# Reading a nanobody's interface with a HIT domain protein

The target is a HIT domain-containing protein from the Patescibacteria group: MYISECDHCNRSSQAYRYPLLETHNFTIVCDAHPLIEGHILIIPKDHISCVGSFSSKLYSEFIELYKKCSHFIKEIYGYVSSFEHGVMGQTVFHAHVHLLPFIGNPERIVPEGSKKLFNLSNISEVKKFYEKEKKYLFFSIEESSWVVDTSIGAPRFFRDRFAKALCVPERGNWKTMSEDIQYMKKVEKENTSVVDKWNIYLHK

The starting binder is a nanobody (VHH): QLQLVESGGGLVQAGGSLRLSCTASGSTESMGWFRQGPGKEREFVAYILYDGGSTYYADSVKGRFTISRDNAKNTLYLQMNSLKSEDTAVYYCAARSPGTYLGFVWGKGTRVTVSS

In silico complex, binder last:
Amino acid sequence: MYISECDHCNRSSQAYRYPLLETHNFTIVCDAHPLIEGHILIIPKDHISCVGSFSSKLYSEFIELYKKCSHFIKEIYGYVSSFEHGVMGQTVFHAHVHLLPFIGNPERIVPEGSKKLFNLSNISEVKKFYEKEKKYLFFSIEESSWVVDTSIGAPRFFRDRFAKALCVPERGNWKTMSEDIQYMKKVEKENTSVVDKWNIYLHK
Amino acid sequence: QLQLVESGGGLVQAGGSLRLSCTASGSTESMGWFRQGPGKEREFVAYILYDGGSTYYADSVKGRFTISRDNAKNTLYLQMNSLKSEDTAVYYCAARSPGTYLGFVWGKGTRVTVSS
């Protein structure tokens, strides 16, 4: 399914400027507005709202790519975290799973505390939350995963929180980041470095 | 369509030196060298970014090999010093075309044999 107003349906959009891999059902790209070097996205080619709504076949392909990307980031950058805004805060929703090099206690992302966190064994468990509420907020740090109580949801929920934890709060708002030409030149160097490291990694 | 042509391979004694060249038929961004030894998978050797400054080396060649490029000649170089028998391989030039990020364009390779 194709939605013309969706930047993730439009293969000519800025979202696809730094591609890493294309498969039958997915494209892997660097985030066009990375929070840190190594910030990458897994995006389904079809307009599907979130991982929680994937068919079993689509999920099986996704999880292999998710593991591959996680291993890449951990080997190249030392540690890995991920997040997904499951149908939260956007006018047009197209799934995009973020992976980035971050390590720390979950309270650095959700300082509201453990009472707002629900532990998961793996990302597939977001399906239960999607079936119940048609939305969720998922994140992982290394081997641990959670969904966040959606009552505290906000626009750019994870972008702003990870940016703050990474000591680059200015990167949380991609719109203001995209207006800063000097910052976007730094982004181009960061994302080109990821592209080169990805291609080298595939041949290790 | 970009084409890469390697040269400079040959037979050399252990401890010796050899310089490989790779000439590109058009503009390139980042370029690098890979190699494939007998019965092995192709492996990374060295890489140089488009800006001409940032280089990366496999651990097995650090301190012995130096990658460089001459953008005016569209030519990539690999200076190989203190060669060992385990450096015996077909060496491949790889490059990215301007504005593309998926995969490499590959040369046909040049053979390096290091005798003991």
């Amino acid at each position: 399914m194709y939605i013309s107003e969706c930047d993730h349906c439009n293969r000519s959009s800025q979202a696809y400027r730094y591609p890493l891999l294309e498969t039958h059902n997915f494209t892997i790209v660097c985030d066009a507005h990375p929070l840190i070097e190594g910030h990458i996205l897994i995006i389904p080619k079809d307009h599907i709202s979130c991982v929680g709504s994937f068919s079993s076949k689509l999920y099986s392909e996704f999880i292999e790519l998710y593991k591959k990307c996680s291993h890449f980031i951990k080997e190249i950058y030392g540690y890995v975290s991920s997040f997904e805004h499951g149908v939260m805060g956007q006018t047009v929703f197209h799934a995009h799973v973020h992976l980035l090099p971050f390590i720390g206690n979950p309270e650095r992302i959700v300082p509201e505390g453990s009472k707002k966190l629900f532990n998961l064994s793996n990302i597939s468990e977001v399906k239960k939350f999607y079936e119940k509420e048609k939305k969720y907020l998922f994140f992982s740090i290394e081997e641990s995963s959670w969904v966040v109580d959606t009552s505290i949801g906000a626009p750019r929920f994870f972008r702003d929180r990870f940016a703050k934890a990474l000591c680059v709060p200015e990167r949380g708002n991609w719109k203001t980041m995209s207006e800063d030409i000097q910052y976007m030149k730094k982004v181009e160097k960061e994302n080109t470095s990821v592209v080169d490291k990805w291609n080298i990694y595939l041949h290790k | 369509q970009l084409q890469l042509v390697e040269s400079g391979g040959g037979l050399v004694q252990a401890g010796g030196s050899l310089r490989l060249s790779c000439t590109a038929s058009g503009s390139t961004e980042s370029m690098g060298w890979f190699r494939q030894g007998p019965g092995k998978e192709r492996e990374f050797v060295a890489y140089i970014l488009y800006d001409g400054g940032s280089t990366y080396y496999a651990d097995s060649v650090k301190g012995r090999f130096t990658i460089s490029r001459d953008n005016a000649k569209n030519t990539l170089y690999l200076q190989m010093n203190s060669l060992k028998s385990e450096d015996t391989a077909v060496y491949y030039c790889a490059a990215r075309s301007p504005g593309t990020y998926l995969g490499f364009v590959w040369g046909k390779g040049t053979r390096v044999t290091v005798s003991s």

The site combines a helical stretch of the target, K189 to H203, with a loop and strand running from R17 to E22. Initially, binder S30, Y47, L49 and R96 gather around target D196, while binder Y101 and L102 cover the loop and strand.

All structures and binding outcomes here come from computation, and none has been measured. Numbering is sequential along each chain and follows no antibody scheme. Each variant mutates the binder and is compared with the incumbent, the best design so far.

## Side chains in the CDR3 and CDR1 loops

Problem: What does Y101L, trading an aromatic ring in CDR3 for a smaller aliphatic group, do?

Solution: Predicted binding is weaker. The tyrosine lies against target R17, Y18, P19 and V195, and its backbone hydrogen-bonds to target N199. The variant cannot be placed reliably, but leucine plausibly covers too little of this patch.

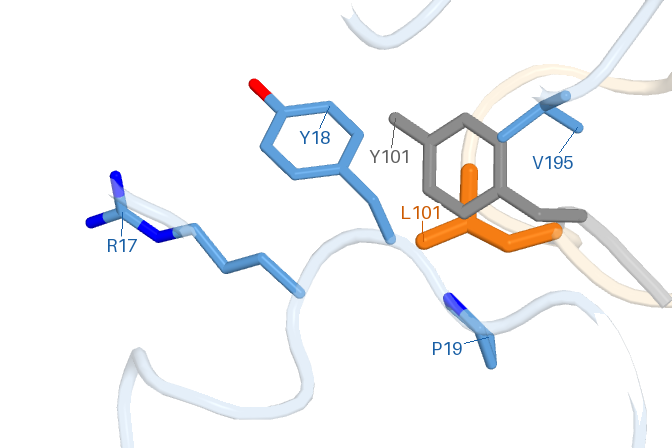
Y101L beside target R17, Y18, P19 and V195, with the old side chain gray, the new one orange and target residues blue. In every panel, a dashed line is a polar contact in that particular model; some don't hold up in repeat predictions, and the text doesn't count them.

Problem: How does S30L, a hydrophobic replacement in CDR1, fare?

Solution: It is predicted to be damaging. Serine hydrogen-bonds to target D196, which a leucine side chain cannot do. That loss may contribute, although the variant's pose is uncertain.

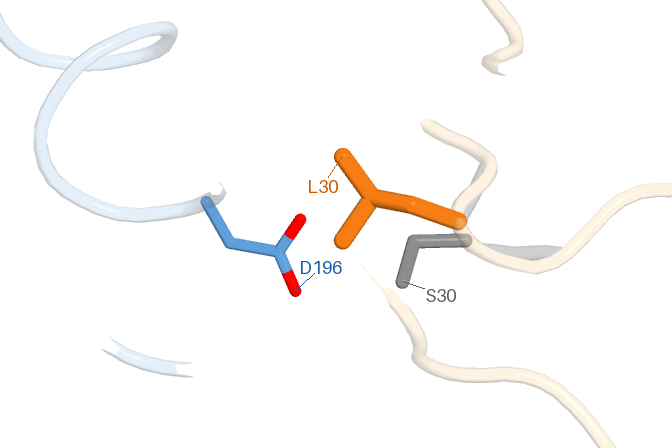
S30L near target D196, with the variant laid onto the earlier pose.

## Glycines in CDR3 and CDR2

Problem: What follows when G103T puts a branched side chain into CDR3?

Solution: Predicted affinity decreases. The glycine only grazes target N199, and the threonine variant has no dependable pose. With so little contact to lose, crowding or altered loop shape is a reasonable suspicion.

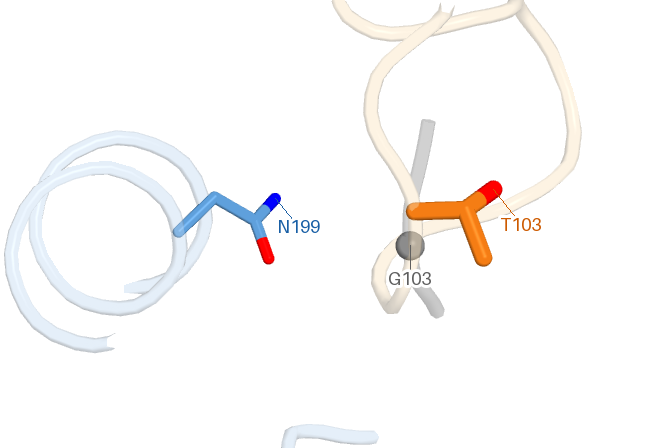
G103T beside target N199.

Problem: What is the effect of G52D, which adds a negative charge to CDR2?

Solution: Predicted binding is much stronger, and this variant becomes the incumbent. Neither glycine nor aspartate keeps a consistent contact with the target. Elsewhere, however, binder D51 now rests against target K189, and the backbone of binder G103 hydrogen-bonds to target N199. The effect appears indirect: aspartate is less flexible than glycine and may settle CDR2 into a shape that seats the nanobody better.

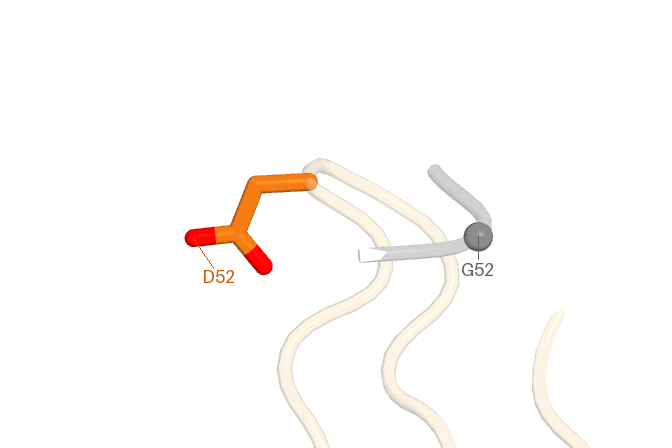
G52D, with the old binder laid onto the new pose and no target residue near enough to draw.

Problem: With D52 carried forward, what does the extra methyl group of G103A do?

Solution: It is predicted to destabilize the complex severely. The incumbent's glycine bonds through its backbone to target N199, whereas the alanine variant finds no convincing placement. Together with the threonine result, this suggests that the position needs glycine's small size or its unusual range of backbone angles.

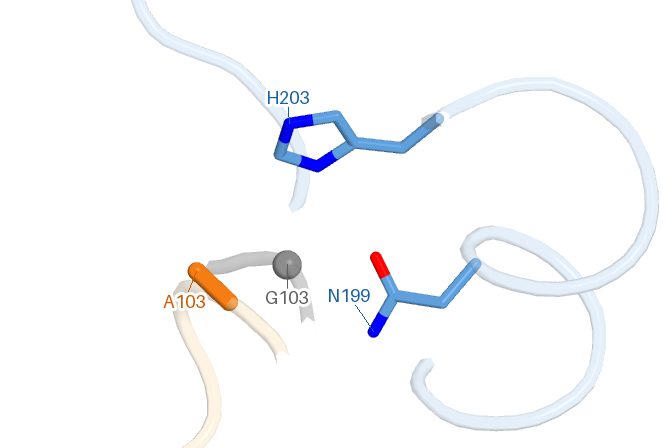
G103A with target N199 and H203.

## Leucines facing the strand and the helix

Problem: How does enlarging a CDR3 side chain with L102W affect binding?

Solution: Predicted binding is reduced. Leucine nestles against target P19, L20 and L21, while tryptophan meets P19, L21 and E22. Binder F44 gains contact with target H203, but binder Y101 and G103 both lose their backbone hydrogen bonds to target N199. The bulky indole may lever the loop away from the helix.

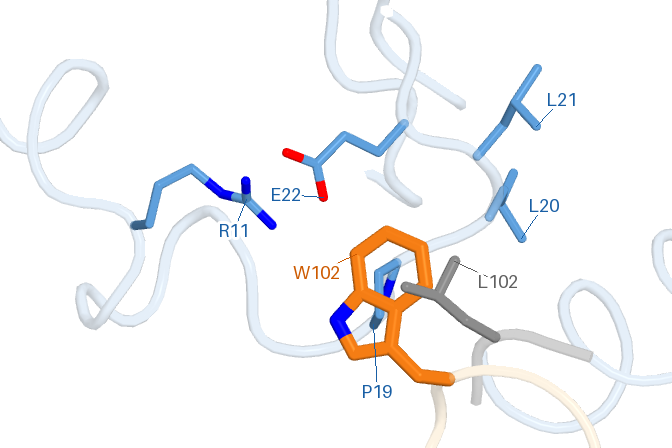
L102W among target R11, P19, L20, L21 and E22.

Problem: What about L49F, which enlarges a side chain at the start of CDR2?

Solution: Predicted affinity increases, so F49 joins D52 in the incumbent. Leucine touches only target D196, whereas phenylalanine also reaches K197 and I200. Binder Y56 gains packing with target I200 and a hydrogen bond to target K204, and binder Y101 adds contact with target T192. The flat ring probably suits the nonpolar surface offered by the isoleucine and the hydrocarbon stem of K197.

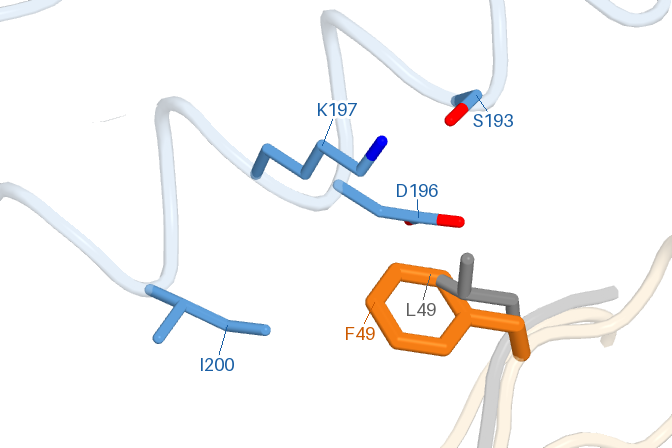
L49F with target S193, D196, K197 and I200.

## CDR3 from base to tip

Problem: What happens when R96Y replaces a positive charge at the base of CDR3 with a neutral ring?

Solution: Predicted binding is far weaker. Arginine forms a salt bridge with target D196. Tyrosine instead hydrogen-bonds to target R161, with the nanobody in a different pose, suggesting that the charge pair helps set the binder's orientation.

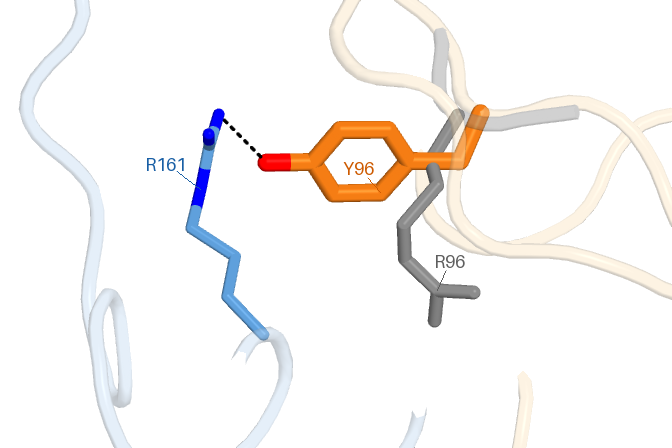
R96Y and target R161, with the old binder laid onto the new pose.

Problem: How does the compact, branched side chain of Y101I perform?

Solution: The mutation is predicted to be very damaging. In this incumbent, tyrosine spans target Y18, P19, T192 and V195, with a backbone hydrogen bond to N199. Isoleucine merely brushes P19, apparently lacking the reach to bridge the target's loop and helix.

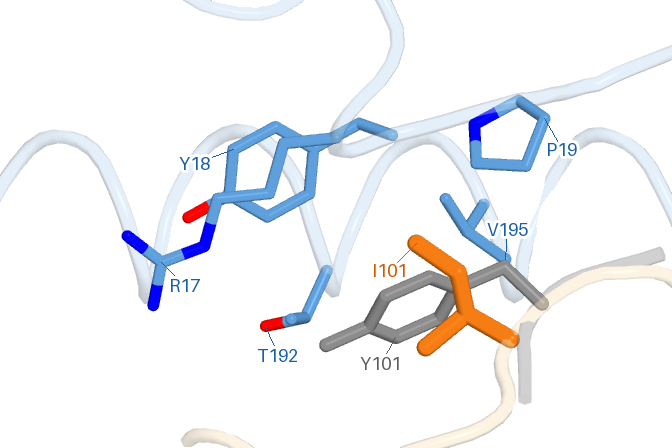
Y101I with target R17, Y18, P19, T192 and V195.

Problem: What does a short, neutral amide do in R96N?

Solution: Predicted affinity decreases sharply. The salt bridge to target D196 becomes a hydrogen bond, the pose shifts, and binder F49 loses contact with target I200. As with tyrosine, the ability to hydrogen-bond seems a poor substitute for arginine's charge and length.

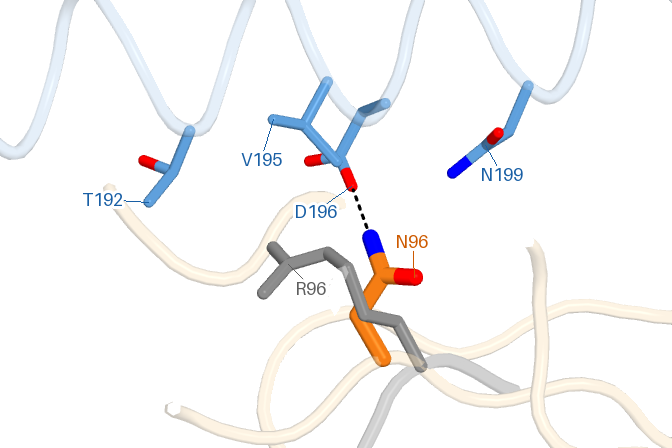
R96N near target T192, V195, D196 and N199.

Problem: How does Y101L fare now that the binder carries D52 and F49?

Solution: Predicted binding is greatly reduced. Leucine keeps tyrosine's contacts with target Y18 and P19 but gives up T192, V195 and the backbone bond to N199. Binder L102 also comes away from target L21. This supports the idea that position 101 must reach the target's loop and helix at once.

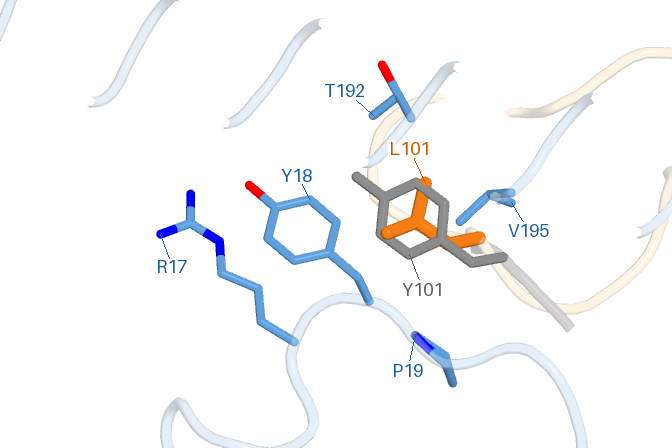
Y101L with target R17, Y18, P19, T192 and V195.

Problem: And what does L102W do in this same background?

Solution: It is predicted to destabilize the complex considerably. Leucine here lines target P19, L20, L21 and E22, and tryptophan retains all but L20. Binder Y101 again loses its backbone bond to target N199, so in both backgrounds the extra bulk seems to disturb the neighboring residue.

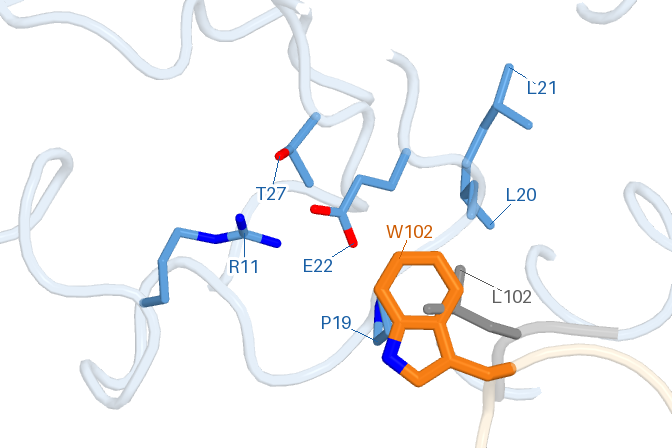
L102W among target R11, P19, L20, L21, E22 and T27.

## CDR1 and the bend of CDR3

Problem: What comes of S30N, a somewhat larger polar residue in CDR1?

Solution: Predicted binding is much weaker. Asparagine hydrogen-bonds to target D196, as serine does, and also presses against it. Meanwhile, binder F49 leaves target D196, K197 and I200 for S193. The larger group appears to preserve its own bond at the expense of the ring's packing.

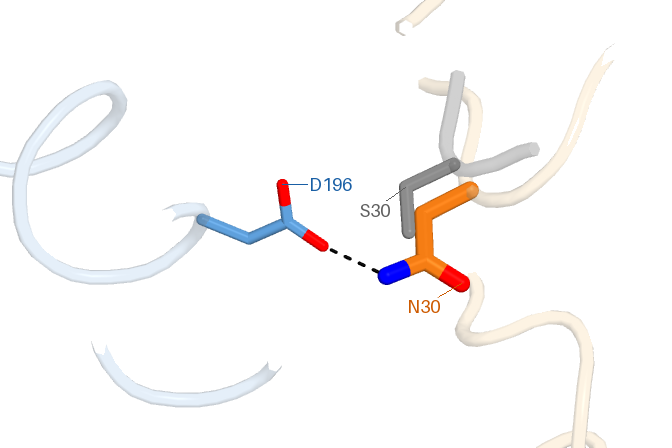
S30N beside target D196.

Problem: What is the effect of G99D, which adds a negative charge to CDR3?

Solution: Predicted affinity decreases steeply. Neither residue makes lasting contact with the target, yet the pose shifts. Binder F44 loses a backbone-to-backbone hydrogen bond with target H203, and binder Y56 loses both its packing with target I200 and its bond to K204. Local contacts do not explain this, though a change in loop shape could.

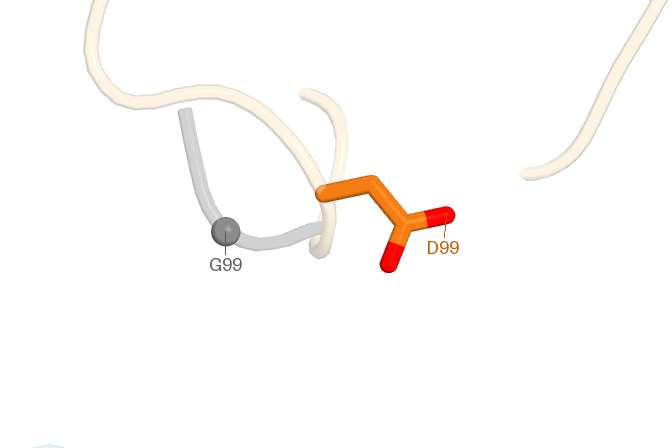
G99D, with the old binder laid onto the new pose and no target residue within drawing range.

Problem: How does S30K, with its long, positively charged side chain, fare?

Solution: It is predicted to be highly damaging. Serine hydrogen-bonds to target D196, and although lysine could in principle pair with that carboxylate, no trustworthy pose emerges. Taken with leucine and asparagine, this suggests there is room only for a small residue.

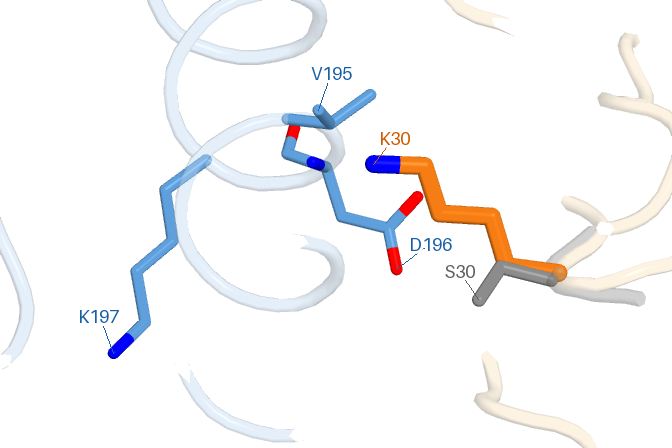
S30K near target V195, D196 and K197, with the variant laid onto the earlier pose.

## The whole interface

The best design overall carries G52D and L49F: QLQLVESGGGLVQAGGSLRLSCTASGSTESMGWFRQGPGKEREFVAYIFYDDGSTYYADSVKGRFTISRDNAKNTLYLQMNSLKSEDTAVYYCAARSPGTYLGFVWGKGTRVTVSS

Its predicted binding is much stronger than the starting nanobody's, and its interface is modelled with moderate confidence.

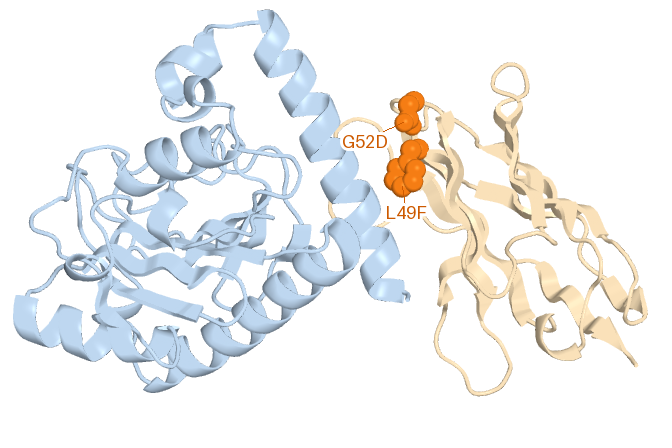
The final complex, with the target pale blue, the binder pale orange and the side chains changed by G52D and L49F as orange spheres.

The predictions favor a binder that surrounds target D196 with a small hydroxyl at S30, another hydrogen bond from Y47 and a long, positive side chain at R96. Aromatic residues cover the rest of that helical face: binder F44, Y47, F49 and Y56 meet target I200, while binder F34 and W106 meet target H203. Of these aromatics, only F49 is compared with an alternative, and it is preferred to leucine.

In CDR3, the predictions favor tyrosine at 101 to bridge the target's loop and helix, leucine at 102 along the strand, and glycine at 99 and 103. In CDR2, aspartate is preferred to glycine at 52, probably for an indirect reason. The changes they advise against are larger residues at 30, 102 or 103, aspartate at 99, neutral replacements at 96 and shorter aliphatic side chains at 101.